Scientist: The starting design is a 66-residue minibinder against an HPr domain-containing protein from Thermococcus.

Target sequence: MKIRKKVVVKNPEGLHARPASELVKALLGVSSEVYIVYKGMKANAKSILNILSLGVDPGAEVEVIVSGEDAEKVIEIVEGILDGEAKK

Starting binder: MSFEVFYEIAYDVLEYLRELREESGDDEETEKLVDKIFDEFKDYFERNFRDEEDEEEFEELFERFR

In silico complex, binder last:
Amino acid sequence: MKIRKKVVVKNPEGLHARPASELVKALLGVSSEVYIVYKGMKANAKSILNILSLGVDPGAEVEVIVSGEDAEKVIEIVEGILDGEAKK
Amino acid sequence: MSFEVFYEIAYDVLEYLRELREESGDDEETEKLVDKIFDEFKDYFERNFRDEEDEEEFEELFERFR
């Protein structure tokens, strides 16, 4: 099962060290493949260096691609991290 | 990617991991995250940088984290 969804990164600092680390942490036990696409660059969301190399600005839109049995659950987890981190 | 950019990224991530570790204590999930990220930084460094000065800075960064 493969899901693609466009997500706005609402964190006021963008997708930097803290939210990127939280994303890797959330995916530690996940068998689904997870990618983030930004400006034509595709990053493995399980790789901290891949994520940070994208240089995603605050308020930017990225595409999240999840492939696996739990794709619906995993995409919601990823969206929550990208969307909700800044509100704390 | 240049060593200077890599070092900045690694420094920022390791500082966050230090804070997380201090807050979590002996949390197994936190240590799994630390191990994964350490391995990734080490593998990337070994594949991309050969300068002894860069190696010394990289090793010093990890020692500060411990």
């Amino acid at each position: 099962m493969k899901i693609r969804k466009k997500v706005v990164v609402k964190n006021p600092e963008g997708l930097h060290a803290r939210p990127a680390s939280e994303l890797v942490k959330a995916l530690l036990g996940v068998s689904s493949e997870v990618y983030i696409v930004y400006k034509g660059m595709k990053a493995n969301a399980k790789s901290i260096l891949n994520i940070l190399s994208l240089g995603v600005d605050p308020g930017a839109e990225v595409e999240v691609i999840v492939s696996g049995e739990d794709a619906e659950k995993v995409i919601e987890i990823v969206e929550g991290i990208l969307d909700g981190e800044a509100k704390k | 990617m240049s060593f200077e950019v890599f070092y900045e990224i690694a420094y920022d991530v390791l500082e966050y991991l230090r804070e997380l570790r201090e807050e979590s204590g002996d949390d197994e999930e936190t240590e799994k995250l630390v191990d994964k990220i350490f391995d990734e930084f080490k593998d990337y460094f070994e594949r991309n940088f050969r300068d002894e000065e860069d190696e010394e800075e990289f090793e010093e960064l990890f020692e500060r984290f411990r």

How does it sit?

Colleague: Nothing here is measured in a lab; structures and outcomes alike are computed predictions. Two binder helices cover the site. On the first, Phe6, Ile9, Val13 and Tyr16 meet target Leu49, Leu52, Ala17, Ile48, Arg18 and Ser21. On the second, Glu29, Leu33 and Lys36 lie around target Val24, Lys25 and Leu28, while Ile37, Glu40, Phe41 and Tyr44 surround target Ser47 to Leu49.

Scientist: True or false: K32M with E40L would favor binding.

Colleague: False; predicted binding falls sharply, and no reliable pose emerges. On helix 2, Lys32 only grazes target Leu28, but Glu40 hydrogen-bonds to target Ser47 and the backbone of Ile48 and Leu49. Leucine cannot make those bonds, the likelier cause.

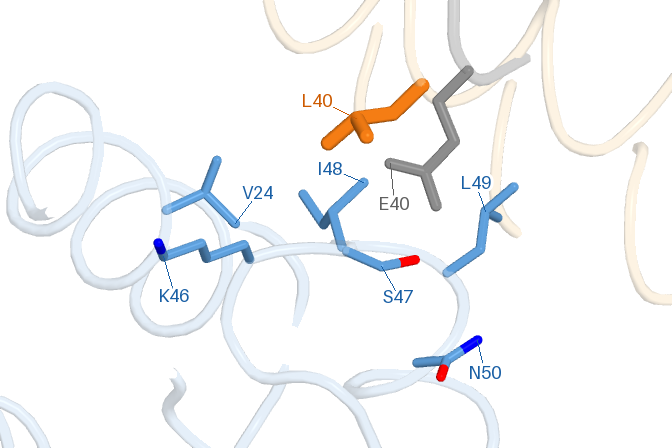
E40L near target Ser47, Ile48 and Leu49, with the old side chain gray, the new one orange and target residues blue. Throughout, dashed lines are the polar contacts of just the one model drawn; some don't hold up in repeat predictions, and the text doesn't count them.

Scientist: Is binding enhanced by the I9F, L33Q, E40T variant?

Colleague: No, it is predicted to be greatly diminished, with no dependable pose. Threonine is probably too short for Glu40's bonds, but the contacts of Ile9 with target Leu52 and of Leu33 with target Val24 and Lys25 are also in play.

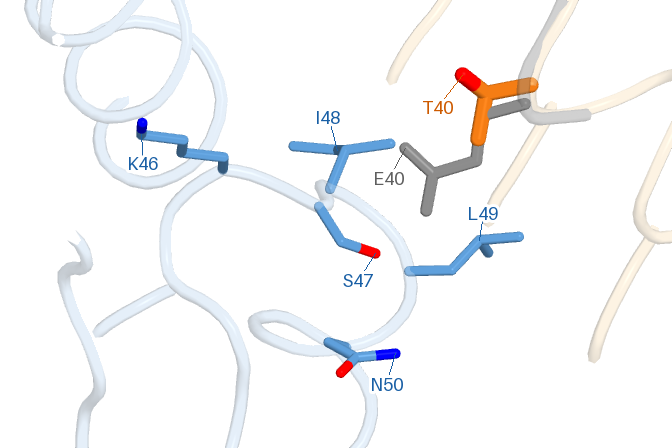
E40T overlaid on the earlier pose, near target Ser47 to Leu49.

Scientist: What does L33I alone do to the complex?

Colleague: It weakens it in the prediction. Isoleucine keeps target Lys25 but loses Val24. Branching nearer the backbone, it seems to lack leucine's reach.

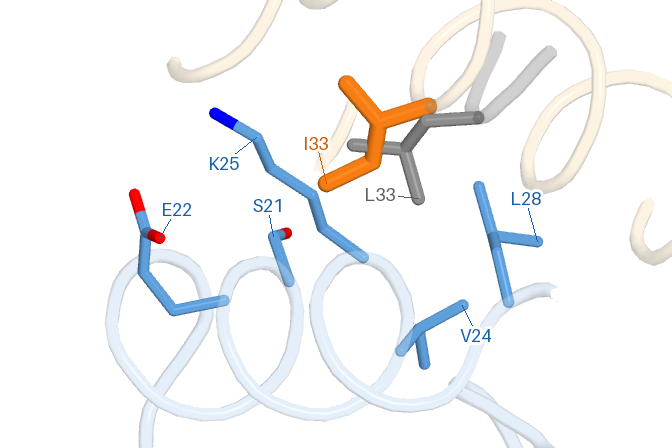
L33I beside target Val24 and Lys25.

Scientist: Is I9V likely to hurt the interaction?

Colleague: No, predicted binding stays about the same. The shorter valine only brushes target Leu49 and Leu52, while binder Leu33 picks up target Leu28, perhaps compensating.

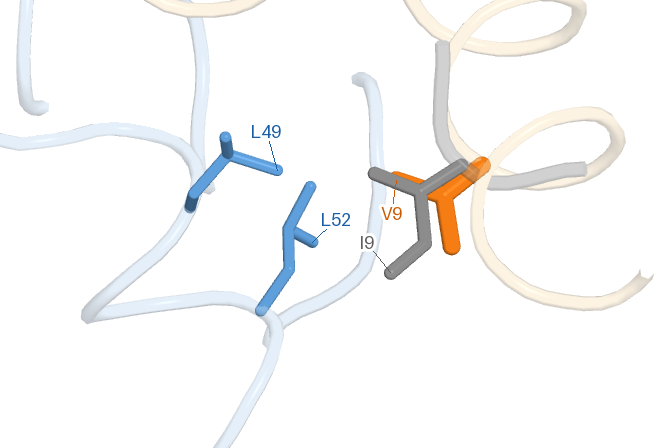
I9V beside target Leu49 and Leu52.

Scientist: Would M1F, L20F and E40R be worth keeping together?

Colleague: No, predicted binding declines steeply, and the pose becomes uncertain. Binder Met1 and Leu20 hardly reach the target. Glu40 probably accepts hydrogen bonds from backbone amides at the start of a target helix, which positively charged arginine cannot do.

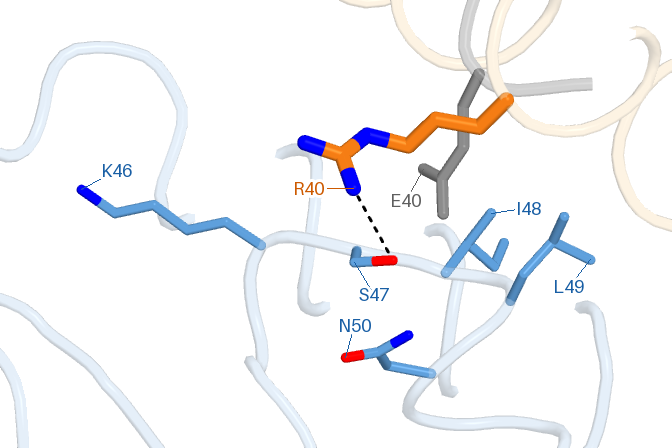
E40R near target Ser47 to Leu49.

Scientist: True or false: D12M, L33I and E40P would favor binding.

Colleague: False; the prediction is far worse, without a credible pose. Asp12 merely skims target Ala17, but L33I already hurts alone, and proline removes Glu40's carboxylate and may distort helix 2.

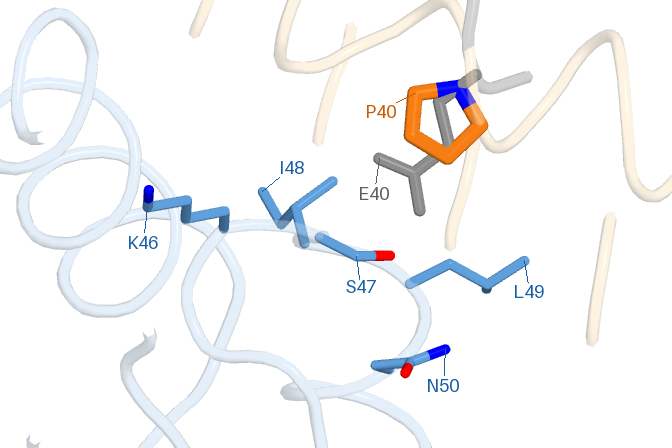
E40P near target Ser47 to Leu49.

Scientist: Is binding enhanced by I9F alone?

Colleague: Yes, predicted binding improves, making this the best design so far. The larger ring keeps target Leu52 and reaches Ser53, plausibly covering more surface, and binder Leu33 gains target Leu28. The earlier triple variant's loss therefore probably comes from its other substitutions.

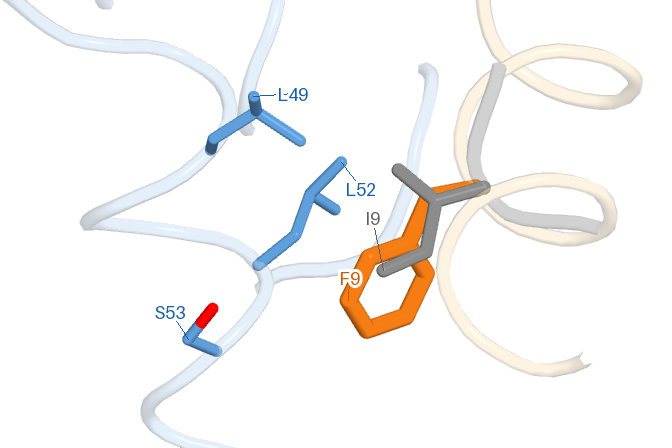
I9F beside target Leu49, Leu52 and Ser53.

Scientist: What do E15K and D39A do to that complex?

Colleague: They strengthen it in the prediction, and both carry forward. Neither position, one on each helix, touches the target steadily before or after, and binder Leu33 loses target Leu28. The contacts don't explain the gain.

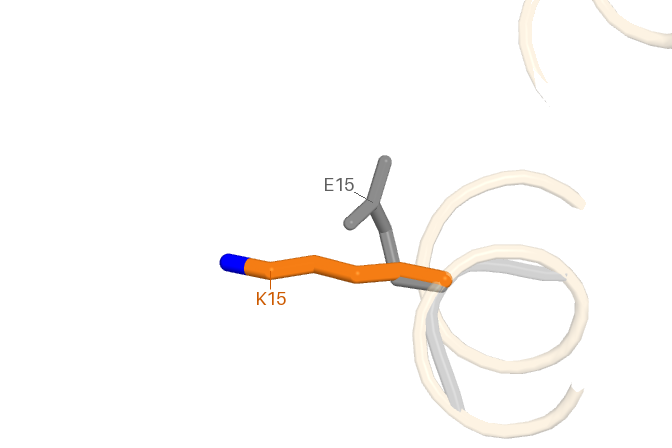
E15K, with no target residue close enough to draw.

Scientist: Is K36V likely to hurt?

Colleague: No, the predicted interaction hardly changes, so Lys36 stays. Valine gives up packing on target Val24 and a hydrogen bond to the target Lys46 backbone, and just grazes Leu28. Those lysine contacts appear dispensable.

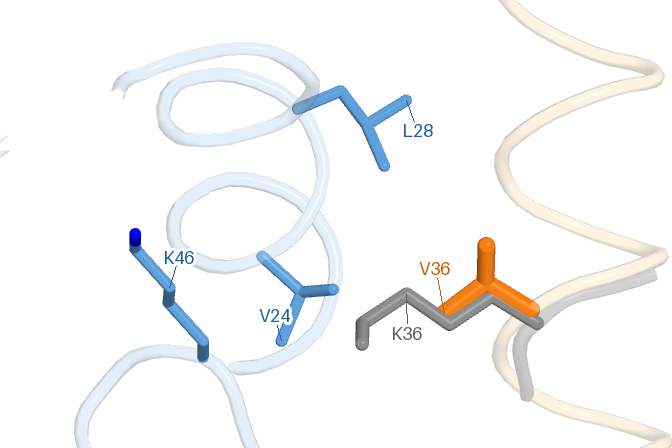
K36V near target Val24, Leu28 and Lys46.

Scientist: Would F9L with E29I be worth keeping?

Colleague: Not especially; predicted binding barely moves, and neither is adopted. Leu9 still meets target Leu52, and Ile29 rests against target Lys25 as glutamate does. Opposing effects could be hidden in the pair.

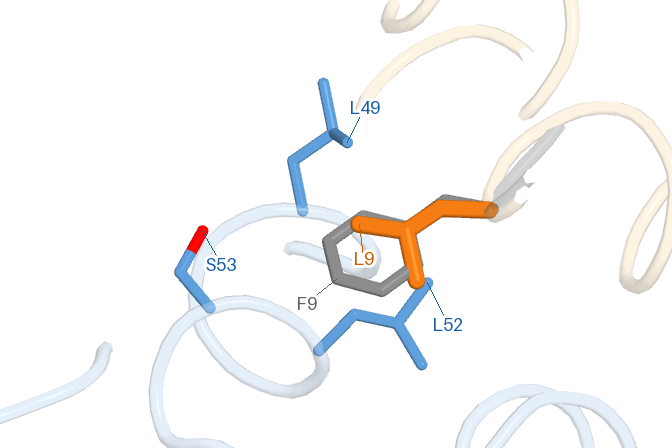
F9L beside target Leu49, Leu52 and Ser53.

Scientist: True or false: F9W with V13I would favor binding.

Colleague: False; it is predicted to disfavor binding. Trp9 spans target Leu49, Leu52 and Ser53, Ile13 adds target Leu52 to Ala17 and Ile48, and binder Glu19 forms a salt bridge with target Arg18. Yet binder Phe6 loses target Leu49. Two enlarged neighbors may crowd helix 1.

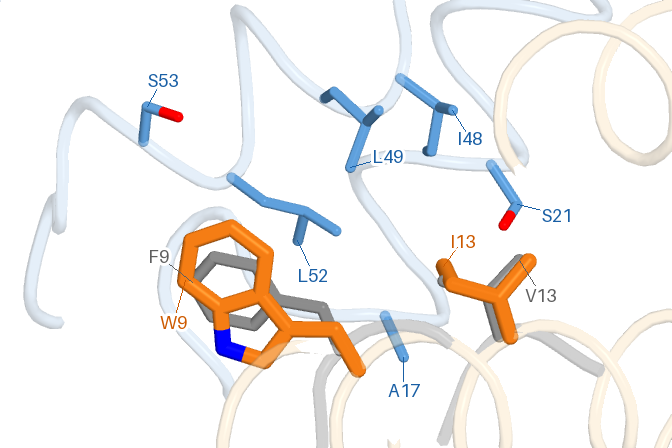
V13I and F9W near target Ala17, Ile48, Leu49 and Leu52.

Scientist: Is binding enhanced by the Y16I, L33I, E40K variant?

Colleague: No, it drops heavily in the prediction, leaving no trustworthy pose. The variant removes Tyr16's ring from target Arg18, Ser21 and Glu22, repeats the unfavorable L33I, and reverses Glu40's charge. Each could contribute.

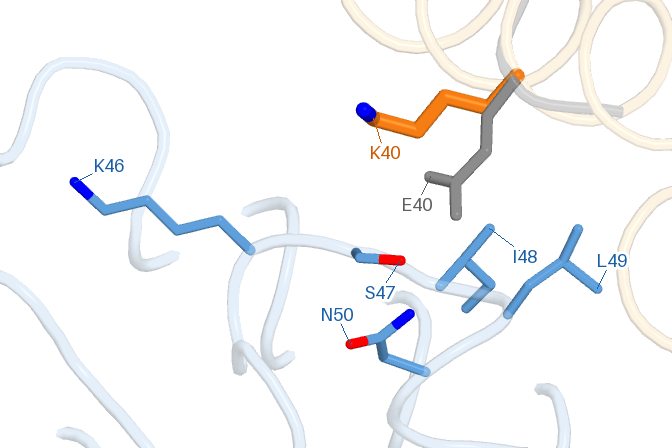
E40K overlaid on the earlier pose, near target Ser47 to Leu49.

Scientist: What do E8R, S24K and E29I do to the complex?

Colleague: They are predicted to strengthen it, giving a new best design so far. Binder positions 8 and 24, on helix 1, have no steady target contact either way. Ile29 still meets target Lys25 and may suit its hydrocarbon stem, but E29I brings no gain alongside F9L, so the credit stays with the trio.

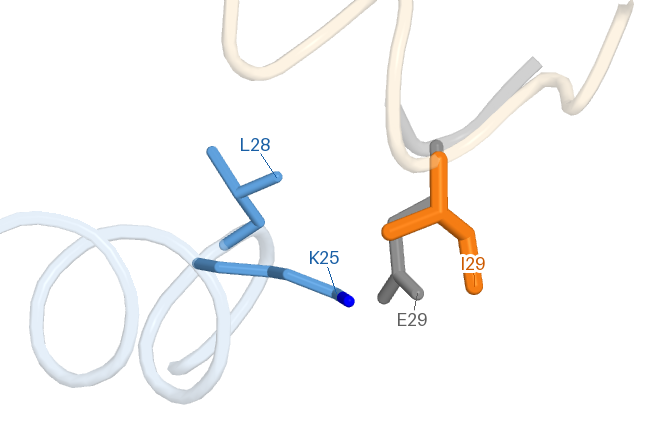
E29I beside target Lys25 and Leu28.

Scientist: Are T30V and F38R likely to hurt?

Colleague: No, they are expected to help, and both are kept. On helix 2, Val30 newly brushes target Lys25, while position 38 still has no steady contact. Binder Lys36 gains target Leu28. That edge may fit better, though the evidence is thin.

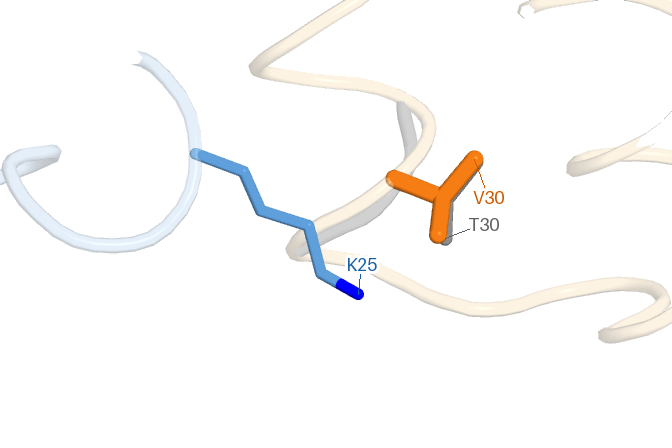
T30V near target Lys25.

Scientist: Would F9I, D12L and E40F be worth keeping?

Colleague: No, predicted binding collapses, with no convincing pose. Position 9 loses the ring that now covers target Leu49, Leu52 and Ser53, and Asp12 is peripheral. Since the starting design docks with Ile9, losing Glu40's hydrogen bonds is the stronger suspect.

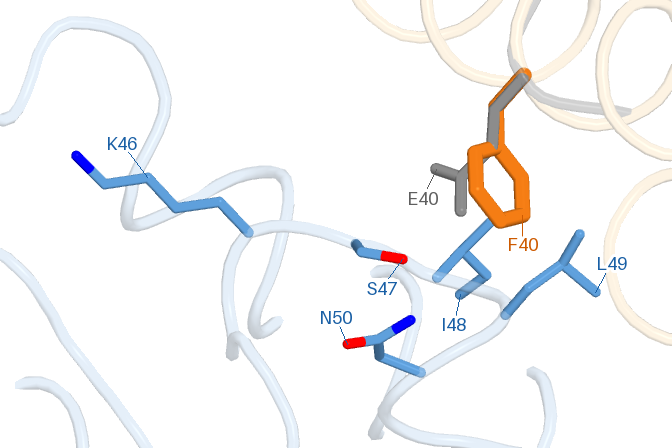
E40F overlaid on the earlier pose, near target Ser47 to Leu49.

Scientist: True or false: K36V would favor binding in the best design so far.

Colleague: False; predicted binding is again about level, and lysine stays. Valine loses target Val24 and scarcely reaches Leu28, but binder Lys32 and Leu33 settle against that leucine, perhaps filling in. The salt bridge from binder Glu19 to target Arg18 also disappears.

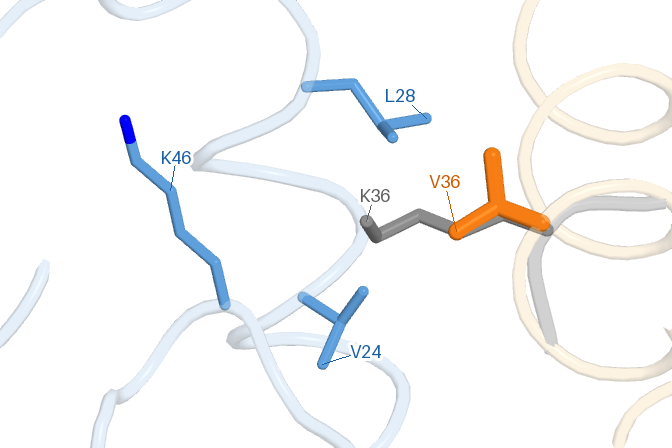
K36V near target Val24, Leu28 and Lys46.

Scientist: Is binding enhanced by D12L, E40L and Y44H?

Colleague: No, it is predicted to be much diminished, and the pose is unresolved. Besides changing Asp12 near target Ala17, this puts a smaller, polar ring where Tyr44 meets target Leu49 and again removes Glu40's carboxylate, the loss shared by every variant that fails to dock reliably.

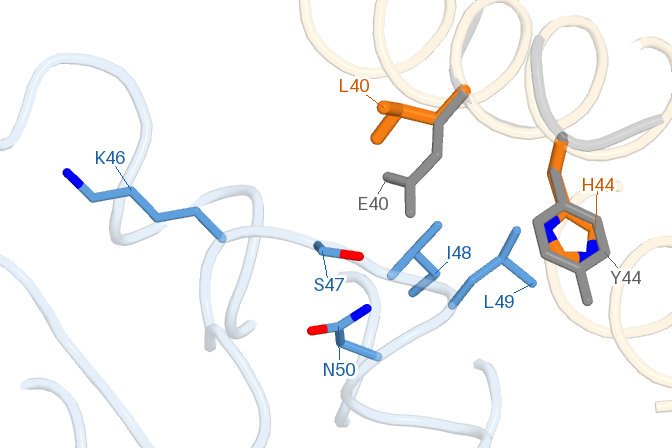
E40L and Y44H overlaid on the earlier pose, near target Ser47 to Leu49.

Scientist: What do F6N and F9T do to the complex?

Colleague: They weaken it greatly in the prediction. Asn6 loses target Leu49, and Thr9 keeps only target Leu52. Binder Val13, Glu19 and Lys36 lose target Ile48, Arg18 and Leu28, respectively. New contacts from binder Lys36 to the target Lys46 backbone and binder Ile37 to target Ser21 don't compensate. Small polar side chains probably cover this hydrophobic patch poorly.

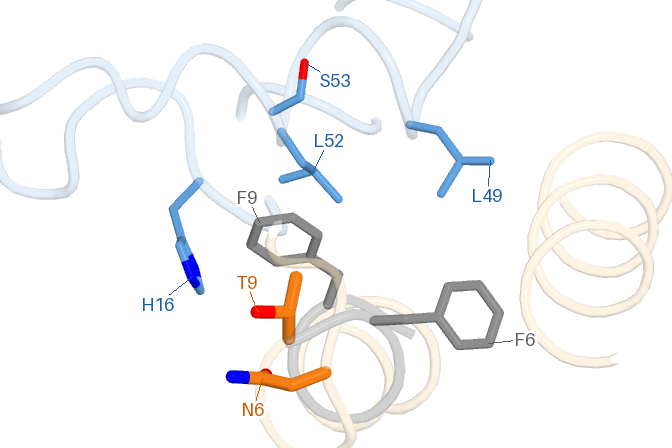
F9T and F6N near target Leu49, Leu52 and Ser53.

Scientist: Which design is best overall?

Colleague: The one carrying E8R, I9F, E15K, S24K, E29I, T30V, F38R and D39A. It has a confidently modelled interface and is predicted to bind far better than the start.

Final binder: MSFEVFYRFAYDVLKYLRELREEKGDDEIVEKLVDKIRAEFKDYFERNFRDEEDEEEFEELFERFR

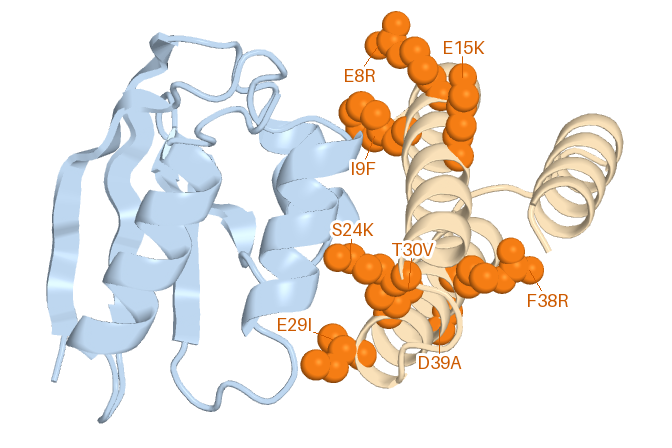
The final complex, with the target pale blue, the binder pale orange and side chains that differ from the start as orange spheres.

Scientist: So what does this target want from a binder?

Colleague: The predictions favor glutamate at binder position 40, hydrogen-bonded to target Ser47 and the Ile48 and Leu49 backbone. Every variant replacing it fares far worse, although it is never replaced alone.

They also favor hydrophobic cover over target Ile48, Leu49 and Leu52 from binder Phe6, Phe9, Val13, Ile37, Phe41 and Tyr44, with phenylalanine beating isoleucine at position 9. Binder Leu33 reaches target Val24 and Lys25, while binder Tyr16 and Glu19 engage target Glu22 and Arg18. Binder position 36 accepts lysine or valine. The retained substitutions make the binder less negative, though charge is not isolated as a cause.

Going by the predictions, avoid removing the binder's carboxylate at 40, using isoleucine at 33, enlarging 9 and 13 together, or making both 6 and 9 small and polar.